Side-chain swaps in a minibinder against a ketosteroid isomerase-like protein

The target is a ketosteroid isomerase-like protein from Actinomycetes, possibly a single domain of it. The site combines a face of strands with neighbouring loops and a helix. The binder, 91 residues long, meets it mainly through its second helix.

Target sequence: MATDTQTSRTVAGEFLERLGRQDPGGIQEPFAEEIDWHVPGSDALAWTGRRTRREEVAPYFTTMWPHFAHGRSEVVLERVIVDGGDVMLLAVFTHTVVATGKEFTTPAAMHLVVEDGRIACTRTR

Starting binder: MSPTERMEKLLEDFEELLEKMAEKADEKNNPILLEANLIYISYSSYYYARKELGKSSELDRFHIEILFEELQGKYEYWRDWLEENYPEYYQ

A model of the two together, with the target as the first chain:
């Protein structure tokens, strides 16, 4: 059965809330137990590569979050597009780097695929 | 080169730059590389998401040239950083 749009919106909202709070204990809860998540980039970097289990999701975020001033990050949603089980999130992130005190801003996106009420896949190039 | 080709080449160049930077840092979780790596991942994800959305004809085309100019500036900043700190990597 195809995932309906409202379910996908709810799941994406749960993920975005945890992302915005930088919730290390909860960030992976919206994900399925088995997933297909590929983070592009050189395999010489700690957080790139393919993840296939829910418990591998949190390390992507928890590796990076301590380097940003907690509570000083901002996410501004540009667009959330939901079509059945597919969710495309477009946003602008602002972070403050702990080591330097510098603020930087970047556009970002995530493509989430929701199945059975959980995030089963992310498509990031 | 088309705007798409220029952007994708720049993303490839940035990835190569990050690999050189990571090699010199001697550790995968080096905090000095955090900003550069996040910028690459963020711009790559945003670019490819917008490219994919544009194929559906439901969505506005985005201005690749503006995105390219932004990323080019960041690439040049980190390329210059690498050259100043590890000049042996510049050919």
């Amino acid at each position: 059965m195809a995932t309906d749009t409202q379910t996908s919106r709810t799941v994406a909202g749960e993920f975005l809330e945890r992302l915005g709070r930088q919730d290390p204990g909860g960030i992976q809860e919206p994900f399925a137990e088995e997933i297909d998540w590929h983070v592009p980039g050189s395999d010489a970097l700690a957080w790139t590569g393919r993840r296939t289990r829910r418990e591998e999701v949190a390390p992507y975020f928890t590796t990076m979050w301590p380097h940003f001033a907690h509570g000083r990050s901002e996410v501004v949603l540009e667009r959330v597009i939901v079509d059945g089980g597919d969710v495309m999130l477009l946003a602008v992130f602002t972070h403050t780097v702990v080591a330097t005190g510098k603020e930087f801003t970047t556009p970002a996106a995530m493509h989430l695929v929701v199945e059975d009420g959980r995030i089963a896949c992310t498509r990031t190039r | 080169m088309s705007p798409t080709e220029r952007m994708e080449k720049l993303l490839e160049d940035f990835e190569e730059l990050l690999e050189k930077m990571a090699e010199k840092a001697d550790e995968k979780n080096n905090p000095i590389l955090l900003e550069a790596n996040l910028i690459y991942i963020s711009y790559s994800s945003y670019y490819y998401a917008r490219k994919e959305l544009g194929k559906s004809s439901e969505l506005d085309r985005f201005h690749i040239e503006i995105l390219f100019e932004e990323l080019q500036g960041k690439y040049e900043y980190w390329r210059d950083w690498l050259e100043e700190n590890y000049p042996e990597y510049y050919q």

All structures here are modelled, and every effect on binding is a computational judgement of the modelled interface, not a measurement. Each variant carries one swap in the binder and is compared with the incumbent, the best design so far.

1. What does S44H do in the binder's second helix? Prediction: the variant ranks level with the starting design, which stays the incumbent. Ser44 hydrogen-bonds to the backbone of target Arg125, whereas histidine rests against target Pro40. A few contacts appear elsewhere, so the gains may offset the lost bond.

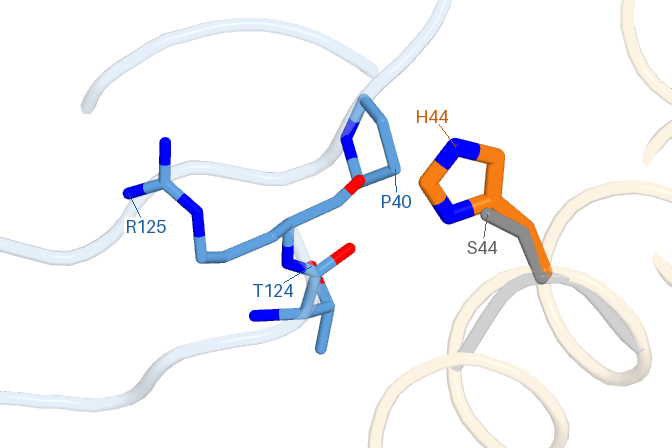
S44H near target Pro40, Thr124 and Arg125, with the old side chain gray, the new one orange and target residues blue. Only one of the repeated predictions is pictured each time, with dashes for its possible hydrogen bonds; the description keeps to bonds found in a majority of the models.

2. How does L18F, in the first helix, fare? Prediction: there is no real change in rank. Leucine touches target Leu45, and the larger ring reaches target Ser42 as well. Extra hydrophobic surface against this loop seems to add little.

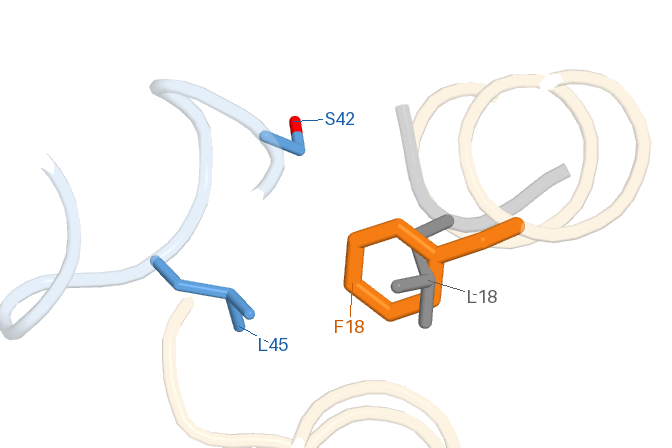
L18F beside target Ser42 and Leu45.

3. What follows from N37Q in the second helix? Prediction: this is a better predicted binder and becomes the incumbent. Asn37 lies against target Leu45 and Trp47. Glutamine, one carbon longer, keeps the Trp47 contact and hydrogen-bonds to the backbone of target Ala46. Its reach may suit this loop, though the bond alone is a doubtful explanation, since Asn37 makes one too in the S44H variant.

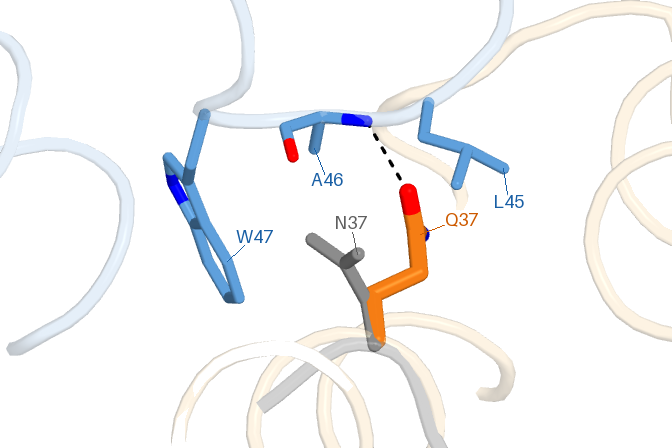
N37Q with target Leu45, Ala46 and Trp47.

4. How does S42G, midway along that helix, compare? Prediction: it outperforms the incumbent in silico and takes over, carrying N37Q with it. Serine presses on target Thr106 and Ala108, while glycine only grazes the stretch from Thr106 to Ala109. Removing the side chain may let the helix settle against this strand. Binder Ser45 gains packing on target Ala109, and binder Asn29 a backbone hydrogen bond to target His67, although two contacts with the target's loops go.

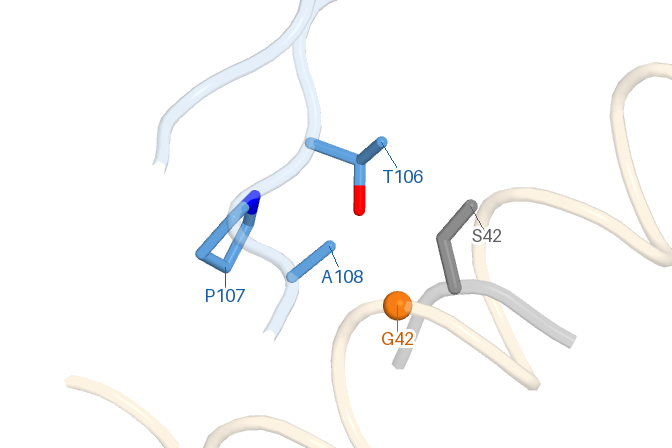
S42G facing target Thr106, Pro107 and Ala108.

5. What happens with L34S, early in the second helix? Prediction: the ranking holds steady. Leucine sits among target Trp47, His67 and Phe68, and serine keeps the first two. The Asn29 backbone bond also disappears. A small polar residue might seem ill suited to aromatic neighbours, and the contacts do not explain why it is tolerated.

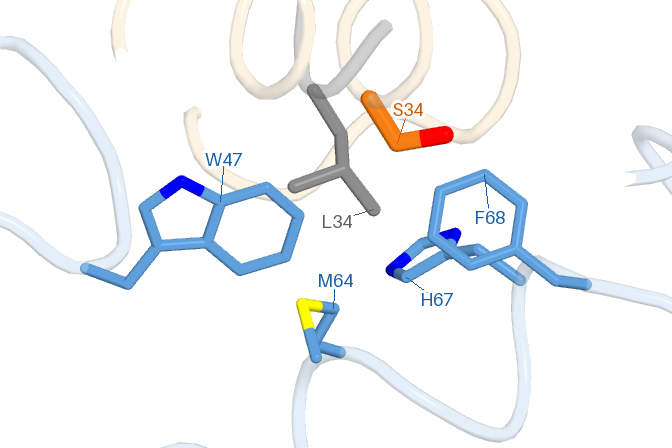
L34S among target Trp47, Met64, His67 and Phe68.

6. What is the effect of A49M, late in the same helix? Prediction: variant and incumbent rank alike. Alanine touches only target Met88, while methionine also reaches Leu90, Ala109, Met110 and His111. There is evidently room for a long, flexible side chain, but filling it brings no predicted advantage.

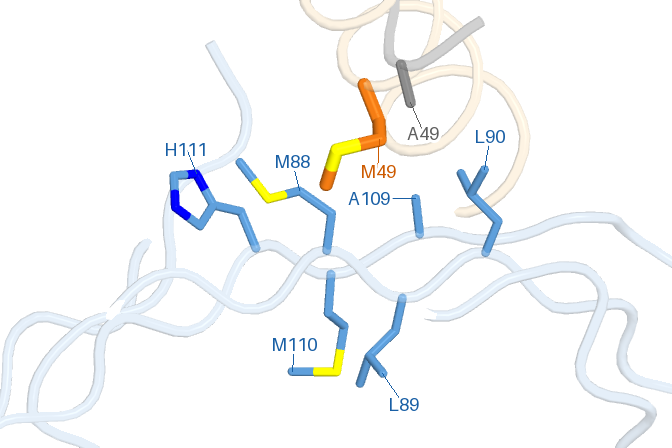
A49M with target Met88, Leu90, Ala109, Met110 and His111.

7. How does N29L, in the loop before the second helix, fare? Prediction: it is neither a better nor a poorer predicted binder. Asn29 touches target Trp47 and makes the backbone bond to His67, whereas leucine finds no lasting partner. Binder Lys28 also loses its contacts with target Asp43, Ala44 and Ala46, while binder Pro31 gains target Thr100. This loop seems able to shift at little cost.

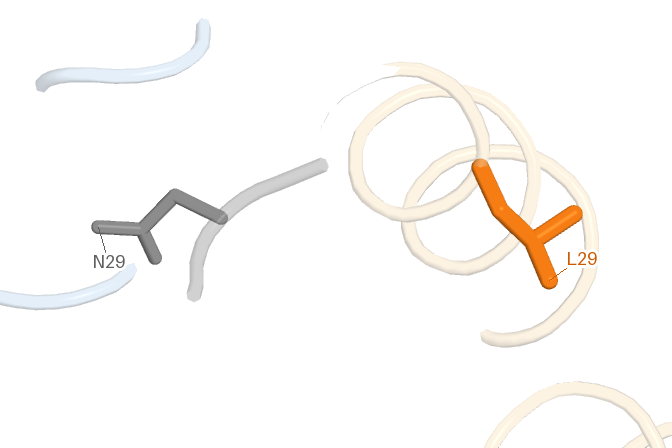
N29L, with the old binder laid onto the new pose and no target residue near enough to draw.

8. And N29I at the same position? Prediction: again the rank is essentially unchanged. Branched isoleucine, like leucine, gives up the contacts with target Trp47 and His67 and forms no stable replacement. Together the two swaps suggest that Asn29's contacts are dispensable.

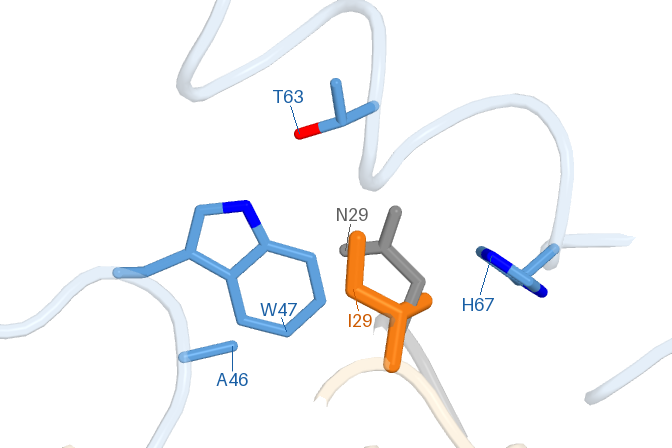
N29I near target Ala46, Trp47, Thr63 and His67.

9. What does Y43D do in the middle of the second helix? Prediction: the variant ranks far lower and is dropped. Tyr43 lies on target Thr106 and Pro107, and aromatic rings often stack well on proline. With aspartate, the binder cannot be placed reliably, so no new contacts can be read. Losing the ring and putting a charge against an uncharged patch may both contribute.

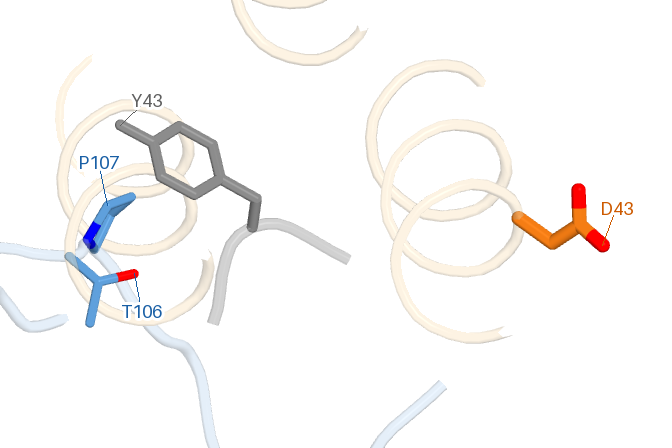
Y43D laid onto the earlier design's pose, beside target Thr106 and Pro107.

10. How does I41V, also in the second helix, compare? Prediction: it performs on a par with the incumbent in silico. Isoleucine only brushes target Val39, while the shorter valine packs against it. Trading one branched hydrophobic residue for another changes the chemistry little, which may be why the rank stays put.

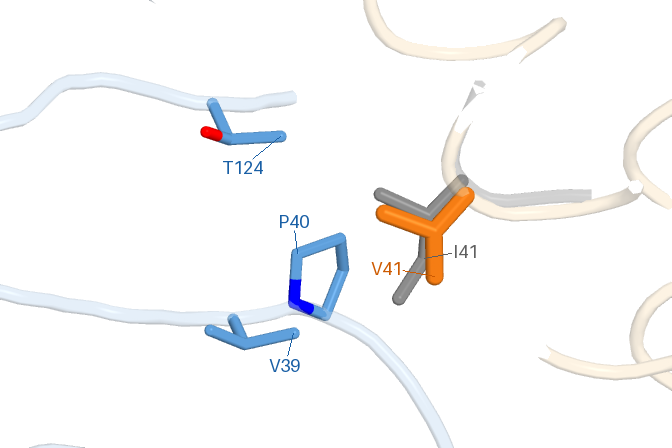
I41V with target Val39, Pro40 and Thr124.

11. What follows from L53M at the far end of that helix? Prediction: no clear difference emerges. Leucine touches target Ile81, and methionine keeps it while adding target Leu90. Either side chain appears adequate for this hydrophobic part of the strands.

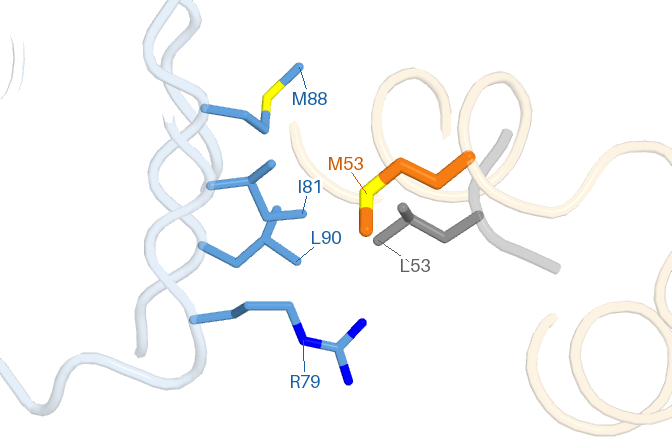
L53M near target Arg79, Ile81, Met88 and Leu90.

12. What is the effect of Y43A in the second helix? Prediction: this is a poorer predicted binder, and the incumbent stays. Alanine scarcely reaches target Thr106 and Pro107, which tyrosine covers, and a new salt bridge from binder Glu52 to target Arg125 does not make up the difference. Since an uncharged, helix-friendly residue also loses ground, the ring's packing probably matters in itself. Aspartate's larger drop may reflect its charge.

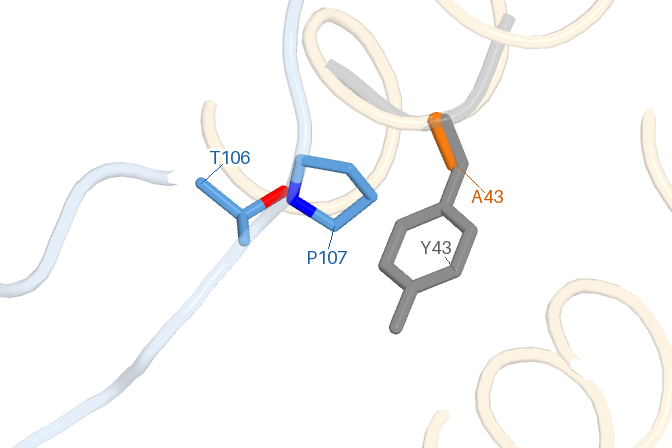
Y43A opposite target Thr106 and Pro107.

13. How does K28G, in the loop between the first two helices, fare? Prediction: it underperforms heavily in silico and is discarded. Lys28 hydrogen-bonds to the backbone of target Asp43 and lies along Ala44 and Ala46. The glycine variant has no dependable bound arrangement. N29L sheds those same contacts without penalty, so their loss is unlikely to be the whole cause. Glycine may also loosen the binder's loop.

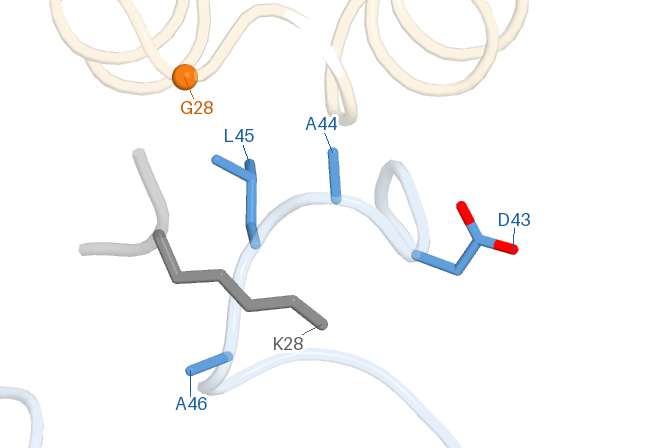
K28G laid onto the earlier design's pose, alongside target Asp43, Ala44, Leu45 and Ala46.

14. What happens with Y48H, late in the second helix? Prediction: the variant ranks about equal to the incumbent. Both rings rest against target Arg125, so the smaller one appears sufficient. A hydrogen bond from binder Tyr77, in the third helix, to target Lys102 goes with no evident cost.

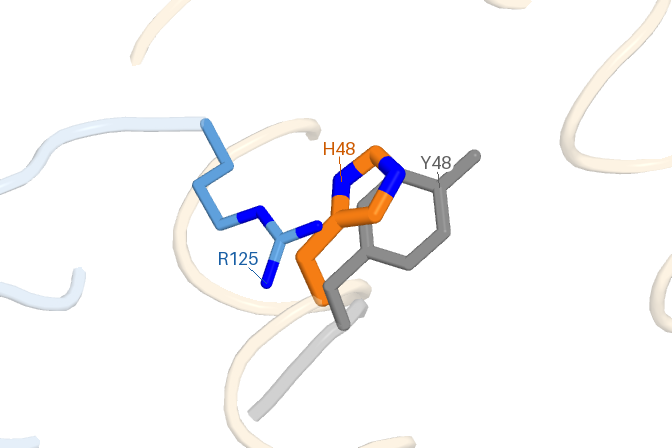
Y48H next to target Arg125.

15. What does I39P do within the second helix? Prediction: it ranks lower and is not kept. Ile39 packs against target Phe104, whereas proline merely skims target Thr106. Binder Glu35 loses Phe104 too, and binder Leu34 loses target Phe68, despite some gains along the target's loops. Proline lacks the backbone NH that a helix needs, so distortion and lost hydrophobic packing are both plausible causes.

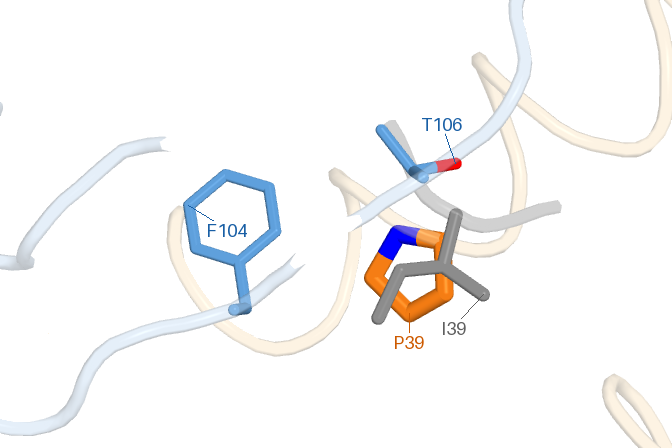
I39P with target Phe104 and Thr106.

16. How does L53W, at that helix's far end, compare? Prediction: the result is roughly a tie. Tryptophan keeps leucine's contact with target Ile81 and spreads onto Asp86, Met88 and His111. Binder Glu35 and Glu52 also form salt bridges with target Lys102 and Arg125, respectively. As with methionine here, more contact does not mean stronger predicted binding.

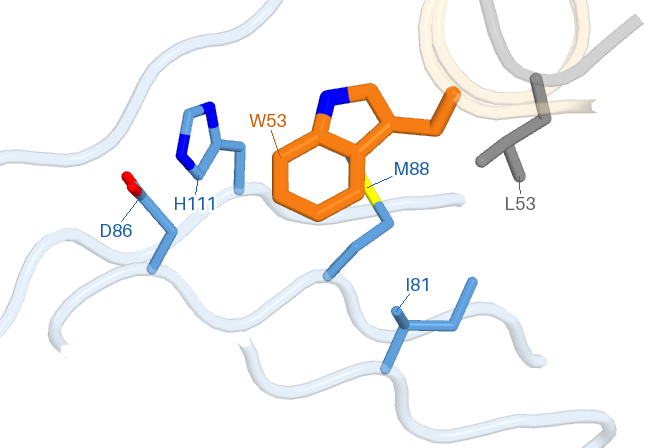
L53W, with the old binder laid onto the new pose, near target Ile81, Asp86, Met88 and His111.

17. What is the effect of Y46P in the second helix? Prediction: the variant is a much poorer predicted binder and is set aside. Tyr46 hydrogen-bonds to target Glu78 and packs against it, along with Leu90, Pro107 and Ala108. Proline touches only the stretch from Pro107 to Ala109. The tyrosine probably anchors the helix across the strands, but proline may also kink the helix, and this swap cannot separate the two effects.

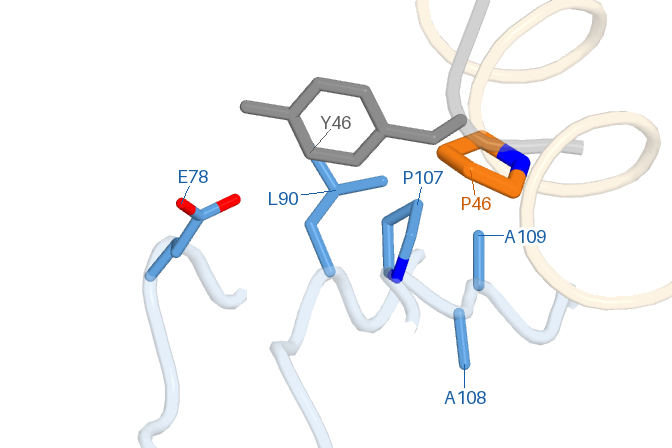
Y46P among target Glu78, Leu90, Pro107, Ala108 and Ala109.

18. What follows from I41Q in the same helix? Prediction: it ranks higher and becomes the incumbent, retaining N37Q and S42G. Isoleucine hardly meets target Val39, whereas glutamine hydrogen-bonds to target Tyr60. Binder Lys28 also gains a backbone-to-backbone bond with target Ala46, and binder Ala22 meets target Leu45. Given that valine makes no difference here, a longer side chain with a polar tip is the likely advantage.

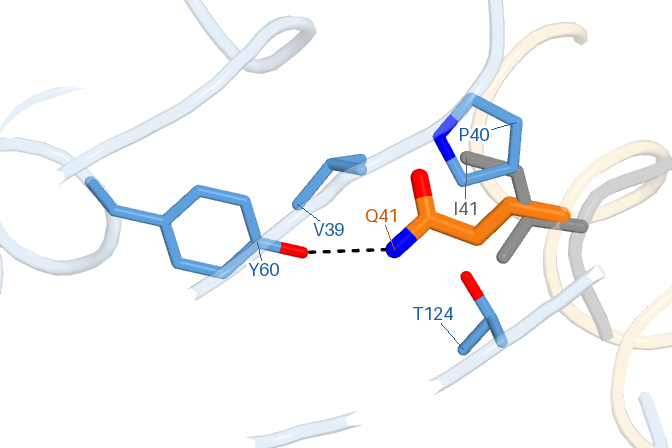
I41Q with target Val39, Pro40, Tyr60 and Thr124.

19. How does S45L, one turn further on, fare? Prediction: its rank is much the same, so the incumbent stays. Serine hydrogen-bonds to the backbone of target Ala109 and touches Ala109 and Thr124. Leucine cannot make that side-chain bond, but keeps both neighbours and adds target Pro40. The extra packing may compensate.

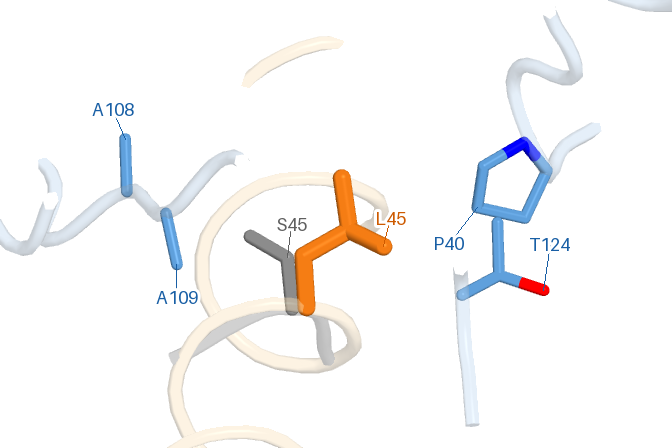
S45L near target Pro40, Ala108, Ala109 and Thr124.

The best design overall is N37Q+I41Q+S42G. It ranks far higher than the starting binder, and its interface is modelled with confidence. In this model, Gln37 hydrogen-bonds to the backbone of target Pro40 instead of Ala46.

Final binder: MSPTERMEKLLEDFEELLEKMAEKADEKNNPILLEAQLIYQGYSSYYYARKELGKSSELDRFHIEILFEELQGKYEYWRDWLEENYPEYYQ

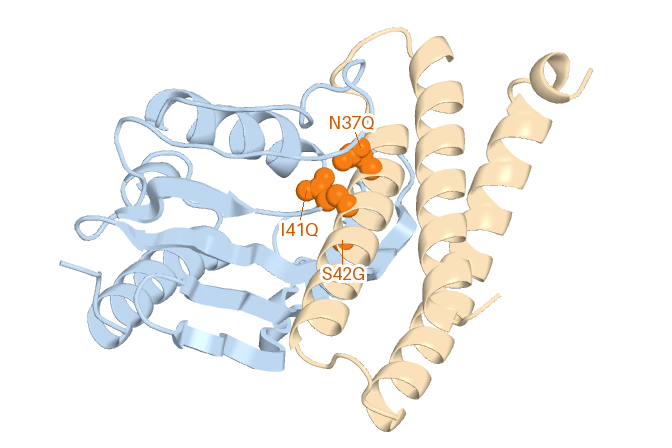
The whole final complex, with the target pale blue, the binder pale orange and side chains that differ from the start as orange spheres.

What does this target want from a binder? The predictions favor an unbroken helix laid across its strands. Along the binder, they favor a hydrophobic residue at 39 against target Phe104, an aromatic ring at 43 over target Thr106 and Pro107, and tyrosine at 46 reaching target Glu78 and Leu90. They prefer glutamine at 37 beside the target's Pro40 to Thr48 loop, glutamine at 41 within reach of target Tyr60, and glycine at 42, where the helix passes the strand. Lysine is worth keeping at 28.

Binder positions 18, 29, 34, 44, 45, 48, 49 and 53 tolerate the swaps tried, and extra bulk at 18, 49 or 53 earns no predicted gain. The predictions argue against proline at 39 or 46, glycine at 28, and alanine or especially aspartate at 43.